# Mutations in a nanobody directed at a phage tail protein

The target is a phage tail protein from a Bacteroidales bacterium.

Target sequence: MDGTRVFQYQLTIKYGTKLIKGLKTTGLKIKPNYEEILLKEQEGDPEEELIDYDTEMSIAGDTWERAASEAATHEDFETLREAASSGVSVAFVYGRMSSGEKIVSGNAKLQDWSEDAGSEKKAGSWSGSMKAVKGTVVFGTYSG

Starting nanobody, numbered sequentially like the target: EVQLVESGGGLVQAGGSLRLSCVASGIKVEDDMLAWYRQPPGNERDWVATILDDITIYADSVKGRFTVSRDNAKNTLYLQMNSLEPEDTATYYCWDTINQIWGQGTLVTVSS

The predicted pose of the binder on its target:
């Protein structure tokens, strides 16, 4: 079939100021956290108040090495592996980089790092989780 | 030591414009992720806008009216505020997302 290919926008992430070489999949999970408001003379239904969110981005890709010309624009998986063991937070931007789309940004720590080297001539794979630092996450609109 | 110093606040009538400045030291604004927040009187700080590389992101309440930009030679972050409304009255803060440092703030008052 010589059909028309449907182009899909791909969600991506900036790790600090850079893209991630070999990135293949991303996911976003947002979990609101509530606290009950308890009063001594409390009426029937307890009230809940939103206090914050747990925000997490899953990322996965192949173990491609960036080209030297990509050093200013891309991180490679070895940098992410090191970051996952350090506990240091990094700034991030996540979303579709198209005008009018919603974008998530903040600080996150990379964790739950996993690599699968394989035994073939194919590149290995990796996965990890970027757990957002509470209080740093914002949702906005790309304008640019 | 990273420092952020805001200026440019003042009194303006509704519909007017102001440009806020945030002069940075200890970082290069082109290599950082910087943001504007505001704190209306008696309320919590609200995010306004963020800039990282050529990416700019705005809160829905200011989209189309506010523009964040920077001047790398002056190491300065700007917030151009147009079509100001009384609800924009707040102390505006510069925020360094990477180093997690606040500026001291500059007061903007929009009168009707």
């Amino acid at each position: 079939m010589d059909g028309t290919r449907v182009f899909q926008y791909q969600l991506t992430i900036k790790y600090g100021t850079k893209l991630i070489k070999g990135l293949k999949t991303t996911g976003l999970k947002i979990k609101p956290n509530y606290e009950e408001i308890l009063l001594k003379e409390q009426e029937g239904d307890p009230e809940e108040e939103l206090i914050d969110y747990d925000t997490e981005m899953s990322i996965a890709g192949d173990t491609w090495e960036r080209a030297a010309s990509e050093a200013a624009t891309h991180e490679d998986f070895e940098t992410l592996r090191e970051a996952a063991s350090s506990g240091v937070s990094v700034a991030f931007v996540y979303g579709r980089m198209s005008s009018g789309e919603k974008i998530v940004s903040g600080n996150a720590k990379l964790q739950d790092w996993s690599e699968d080297a394989g035994s073939e001539k194919k590149a290995g794979s990796w996965s990890g989780s970027m757990k957002a630092v509470k209080g740093t996450v914002v949702f906005g609109t790309y304008s640019g | 030591e990273v420092q952020l110093v805001e200026s440019g606040g003042g009194l303006v009538q509704a519909g007017g414009s102001l440009r806020l400045s945030c002069v940075a030291s200890g970082i290069k604004v082109e290599d950082d992720m910087l943001a504007w927040y505001r704190q209306p009187p008696g309320n919590e700080r609200d995010w306004v806008a963020t800039i990282l590389d050529d990416i700019t992101i705005y809160a829905d309440s200011v989209k189309g009216r506010f523009t964040v930009s920077r001047d790398n030679a002056k190491n300065t972050l700007y917030l151009q505020m147009n079509s100001l409304e009384p609800e924009d009255t707040a102390t505006y803060y510069c925020w360094d997302t990477i180093n997690q440092i606040w500026g001291q703030g500059t007061l903007v008052t929009v009168s009707s």

None of these nanobodies has been made or assayed; all structures and binding effects are computed.

Mutant 1. With Ile57Gln, the predicted interaction with the target is greatly weakened relative to the starting nanobody, our first template. Ile57, in CDR2, lies against target Ile103, Gly140 and Thr141, whereas the mutant cannot be placed reliably. This largely nonpolar patch probably offers a polar amide little compensation for leaving water. The template stands.

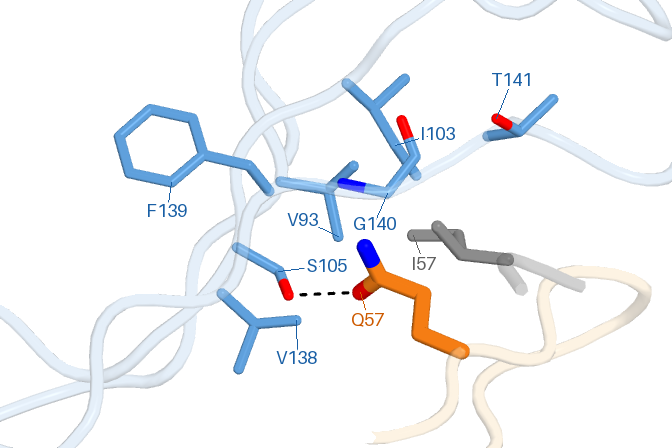
Ile57Gln beside target Ile103, Gly140 and Thr141, with the old side chain gray, the new one orange and target residues blue. Only one of the repeated predictions is pictured each time, with dashes for its possible hydrogen bonds; the text counts only contacts that most of the models share.

Mutant 2. Judged against the template, the Thr97Val mutant has a firmer predicted hold. This CDR3 position gives up a backbone hydrogen bond to target Asn107 and settles against Gly106 and Thr136. Nanobody Met33, Leu52 and Asp53 also gain contacts, with target Gly106, Ala91 and Thr17 respectively. Valine keeps threonine's shape but replaces its hydroxyl with a methyl, which may allow closer nonpolar packing. This mutant becomes the template.

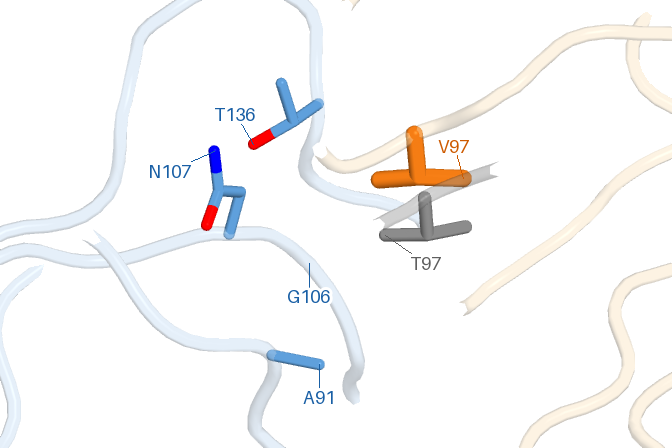
Thr97Val with target Gly106, Asn107 and Thr136.

Mutant 3. With Thr56Leu, predicted affinity stays about where it was. This CDR2 residue loses a hydrogen bond to the backbone of target Ser143 and packs against that serine instead, while the bond between their two backbones survives. The main chain seems to matter more here than the side chain. Thr56 is retained.

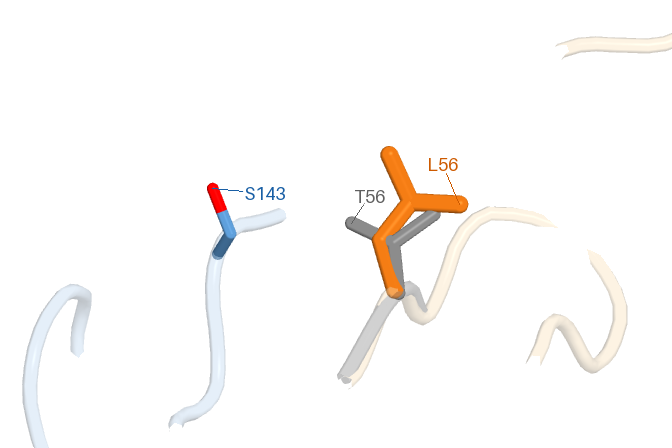
Thr56Leu with target Ser143.

Mutant 4. Together, Asp53Glu, Thr56Leu and Val97Ile weaken the predicted interaction. Glu53, in CDR2, adds a hydrogen bond to target Thr17, and Leu56 behaves as before. Ile97, however, keeps target Thr136 but loses Gly106, and nanobody Ile98 loses its packing and backbone hydrogen bond with target Asn107. Since Thr56Leu alone is neutral, suspicion falls on the other mutations, though neither is isolated. None is kept.

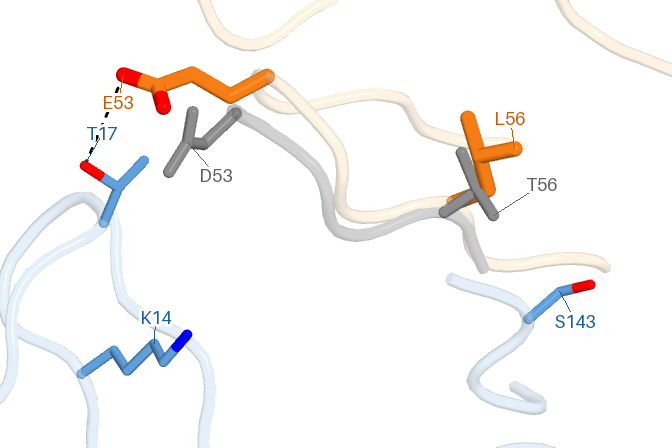
Thr56Leu and Asp53Glu with target Lys14, Thr17 and Ser143.

Mutant 5. The Gln100Arg mutant underperforms the template in predicted binding. Gln100, in CDR3, rests on target Thr136, but arginine only grazes Asn107 and Val133. Nanobody Trp95 and Val97 also leave Thr136, and Leu52 leaves target Ala91. The longer, charged side chain may unsettle the whole loop, and it is not adopted.

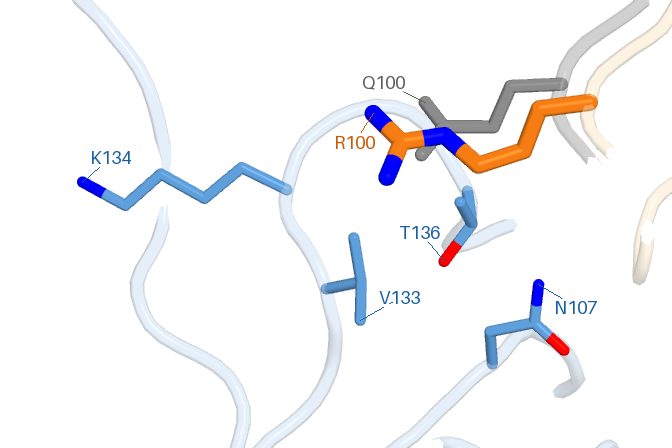
Gln100Arg with target Asn107, Val133 and Thr136.

Mutant 6. In the mutant combining Asp53Glu, Thr56Ile and Ile98Asn, the modelled interaction is weakened. Glu53 gains a salt bridge to target Lys14, and Ile56 keeps only the main-chain bond to target Ser143. Where Ile98 packs against target Ala91 and Asn107 and bonds to the latter through its backbone, Asn98 merely brushes both. Nanobody Met33, Leu52 and Val97 lose contacts too. Lost packing plausibly outweighs the salt bridge, but the effects cannot be separated. The template is unchanged.

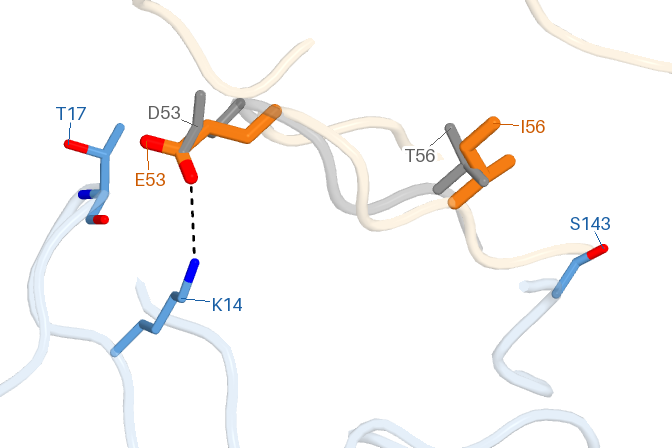
Thr56Ile and Asp53Glu with target Lys14, Thr17 and Ser143.

Mutant 7. Against the template, the Asp53Leu mutant's predicted hold is much looser. Asp53 touches target Thr17 and, in the starting design, pairs with Lys14; with leucine, no dependable binding mode emerges. A hydrophobic side chain probably suits this polar, positively charged spot poorly. Asp53 stays.

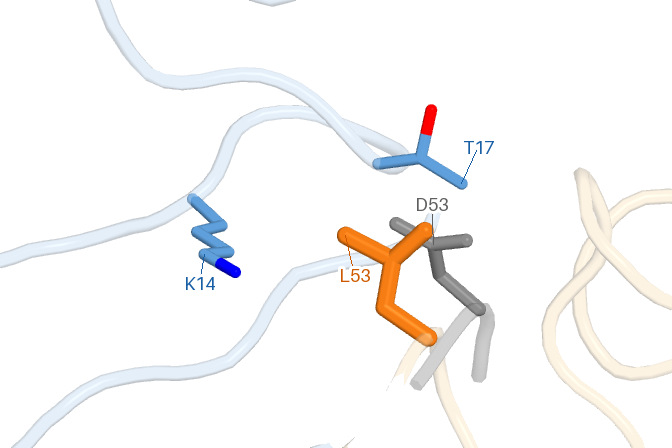
Asp53Leu with target Lys14 and Thr17.

Mutant 8. With Glu30Lys, Ile55Val and Ile98Val, predicted affinity rises. Position 30, in CDR1, makes no lasting contact with either side chain. Val55, in CDR2, keeps target Val93 and Tyr142 but releases Lys14, which forms salt bridges with nanobody Asp53 and Asp54 in this design. Val98 still packs against target Ala91 and Asn107, without the backbone hydrogen bond. Shorter side chains may fit more easily, although no single mutation can be credited. All three enter the template.

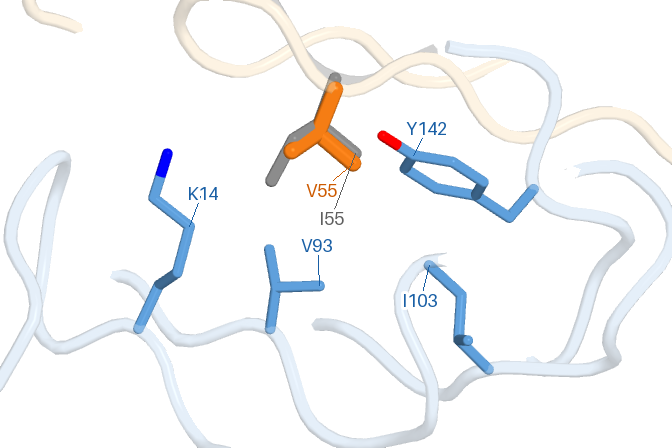
Ile55Val with target Lys14, Val93 and Tyr142.

Mutant 9. The combination of Met33Ile, Asp53Gln and Trp95Thr sharply weakens the predicted interaction, leaving the complex without a credible arrangement. In the template, Met33 of CDR1 covers target Ala91, Ser105 and Gly106, Asp53 pairs with Lys14, and Trp95 of CDR3 leans on Thr136. The mutant gives up a flexible chain, a charge and a large ring, and any of these losses could be responsible. It is set aside.

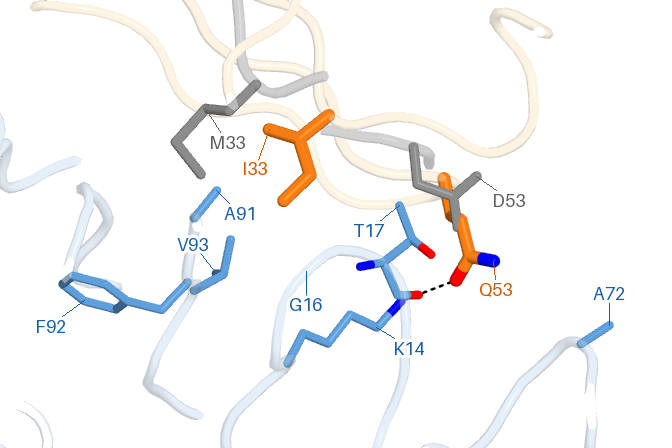
Met33Ile and Asp53Gln with target Lys14, Thr17, Ala91 and Val93.

Mutant 10. The mutant bearing Thr50Val, Leu52Met and Asp54Phe falls far short of the template in predicted binding. Among these CDR2 residues, Thr50 only skims target Ser105 and Val138, Leu52 contacts Thr17 and Ala91, and Asp54 pairs with Lys14. No reliable complex results. Phenylalanine cannot form the salt bridge, which is one possible cause. The template stands.

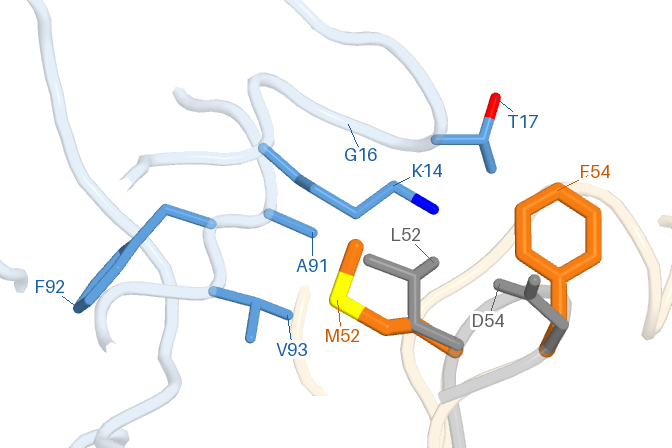
Leu52Met and Asp54Phe, overlaid on the template's pose, with target Lys14, Thr17 and Ala91.

Mutant 11. In the Val97Ala mutant, the computed interaction is greatly weakened. Alanine loses target Gly106 and Thr136 and makes a backbone hydrogen bond to Asn107 instead. Although nanobody Leu52 picks up target Val93, Val98 leaves target Ala91 and Asn107, and Gln100 leaves Thr136. Alanine appears too small to keep CDR3 seated, so Val97 remains.

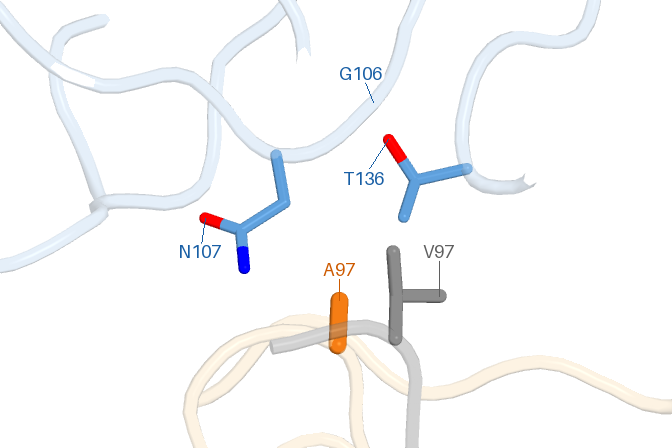
Val97Ala with target Gly106, Asn107 and Thr136.

Mutant 12. Compared with the template, the Asp32Glu mutant's predicted hold is neither appreciably firmer nor looser. Neither acid at this CDR1 position engages the target steadily, and the charge is conserved. Nanobody Gln100 slips off target Thr136, suggesting that this contact alone counts for little. Asp32 is retained.

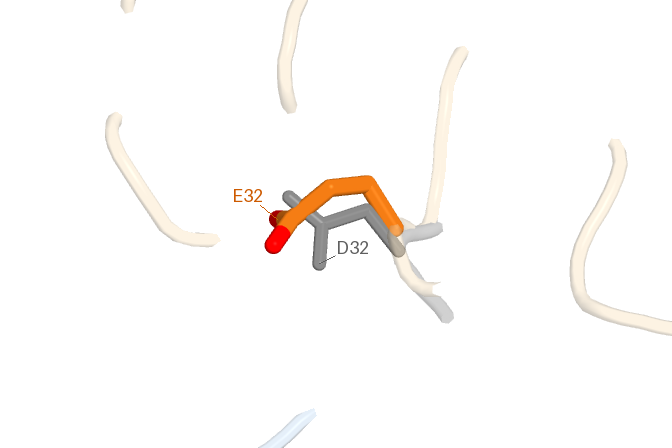
Asp32Glu, with no target residue near enough to be shown.

Mutant 13. With Thr50Val, Leu52Pro and Tyr58Trp, predicted affinity falls steeply, and the nanobody's placement becomes uncertain. Besides altering the marginal contact at position 50, the mutant removes the leucine from target Thr17 and Ala91. It also enlarges Tyr58, which pairs backbones with target Thr141 and rests on Ser143. Proline could distort CDR2, but its effect is not isolated. None is carried forward.

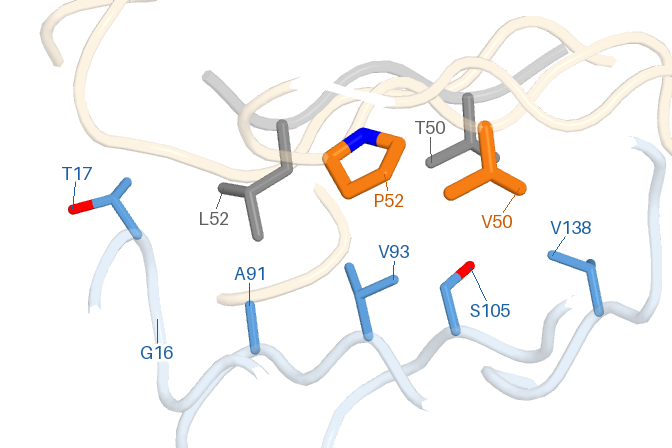
Leu52Pro and Thr50Val, overlaid on the template's pose, with target Thr17, Ala91, Ser105 and Val138.

Mutant 14. Val97Leu greatly weakens the predicted interaction. Leucine keeps target Gly106 and gains packing and a backbone hydrogen bond at Asn107, but loses Thr136. Nanobody Val98 and Gln100 shed the same contacts as with alanine. Hydrophobicity alone thus seems insufficient, since a longer, differently branched side chain also dislodges its neighbors. Val97 stays.

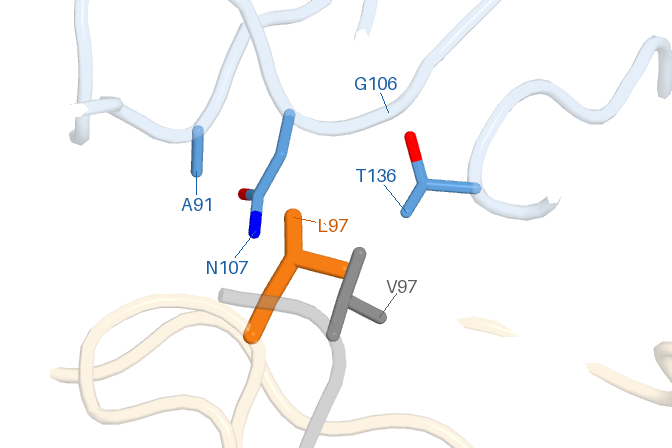
Val97Leu with target Ala91, Gly106, Asn107 and Thr136.

Mutant 15. The mutant carrying Asp54Trp, Thr56Ser and Ile57Val trails the template by a wide margin in predicted binding, and no trustworthy complex is found. It removes Asp54's salt bridge to target Lys14, trims the residue paired with Ser143, and shortens the side chain on Ile103, Gly140 and Thr141. Lost charge and reduced packing are both plausible causes. The template is kept.

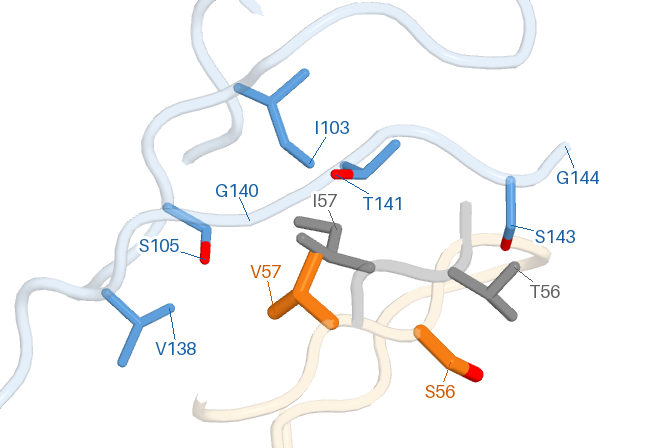
Ile57Val and Thr56Ser with target Ile103, Gly140, Thr141 and Ser143.

Mutant 16. With Met33Ser, Leu52Phe and Val98Asn, the modelled interaction is severely weakened, and the nanobody adopts no well-defined position. All three original side chains meet target Ala91. Making two polar and the third bulkier probably spoils this shared nonpolar cluster, though their separate effects are unknown. The mutant is discarded.

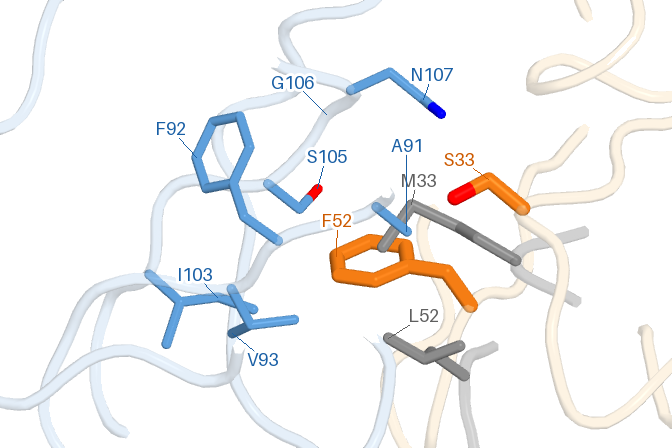
Leu52Phe and Met33Ser with target Ala91, Ser105 and Gly106.

Mutant 17. Measured against the template, the Val97Thr reversion has a much looser predicted hold. Threonine keeps target Thr136 but loses Gly106, while nanobody Trp95 leaves Thr136 and Val98 leaves target Asn107. As in mutant 2, the comparison suggests that this site prefers a methyl to a hydroxyl. Val97 is retained.

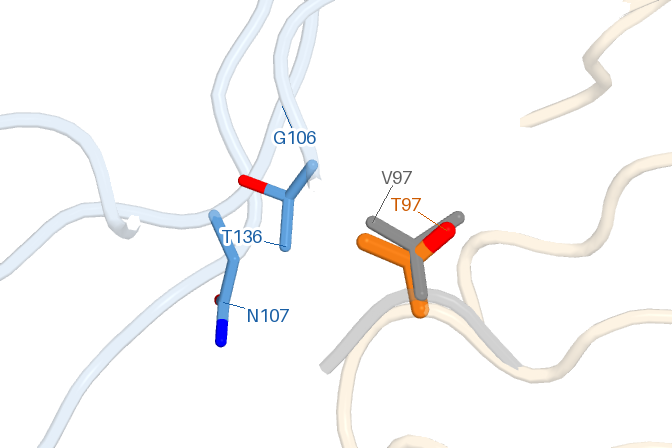
Val97Thr with target Gly106, Asn107 and Thr136.

The best design is mutant 8, which carries Glu30Lys, Ile55Val, Thr97Val and Ile98Val. Its predicted binding is far better than that of the starting nanobody, although its modelled interface is only moderately certain.

Final sequence: EVQLVESGGGLVQAGGSLRLSCVASGIKVKDDMLAWYRQPPGNERDWVATILDDVTIYADSVKGRFTVSRDNAKNTLYLQMNSLEPEDTATYYCWDVVNQIWGQGTLVTVSS

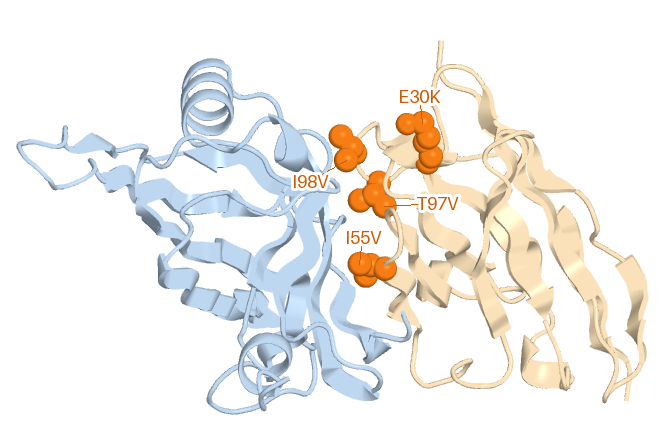
The final complex, with the target pale blue, the nanobody pale orange and the side chains that differ from the start as orange spheres.

For this target, the predictions favor closely fitted nonpolar side chains. The clearest case is valine at nanobody position 97, against target Gly106 and Thr136, where smaller, longer and more polar replacements all fare worse. Ile57 suits the patch around target Ile103. With less direct evidence, Met33, Leu52 and Val98 suit the surface around target Ala91, and Val55 suits Val93 and Tyr142.

The favored design also presents Asp53 and Asp54 to target Lys14, and pairs the backbones of nanobody residues 56 and 58 with target Ser143 and Thr141. Its framework contacts, Trp47 on target Val138 to Gly140 and Asp60 with Lys102, are never varied. Nanobody positions 32 and 56 tolerate some change. The predictions argue against polar residues in the nonpolar patches, hydrophobic replacements for the acids near target Lys14, arginine at nanobody position 100, and hydrogen bonds gained at the expense of CDR3 packing.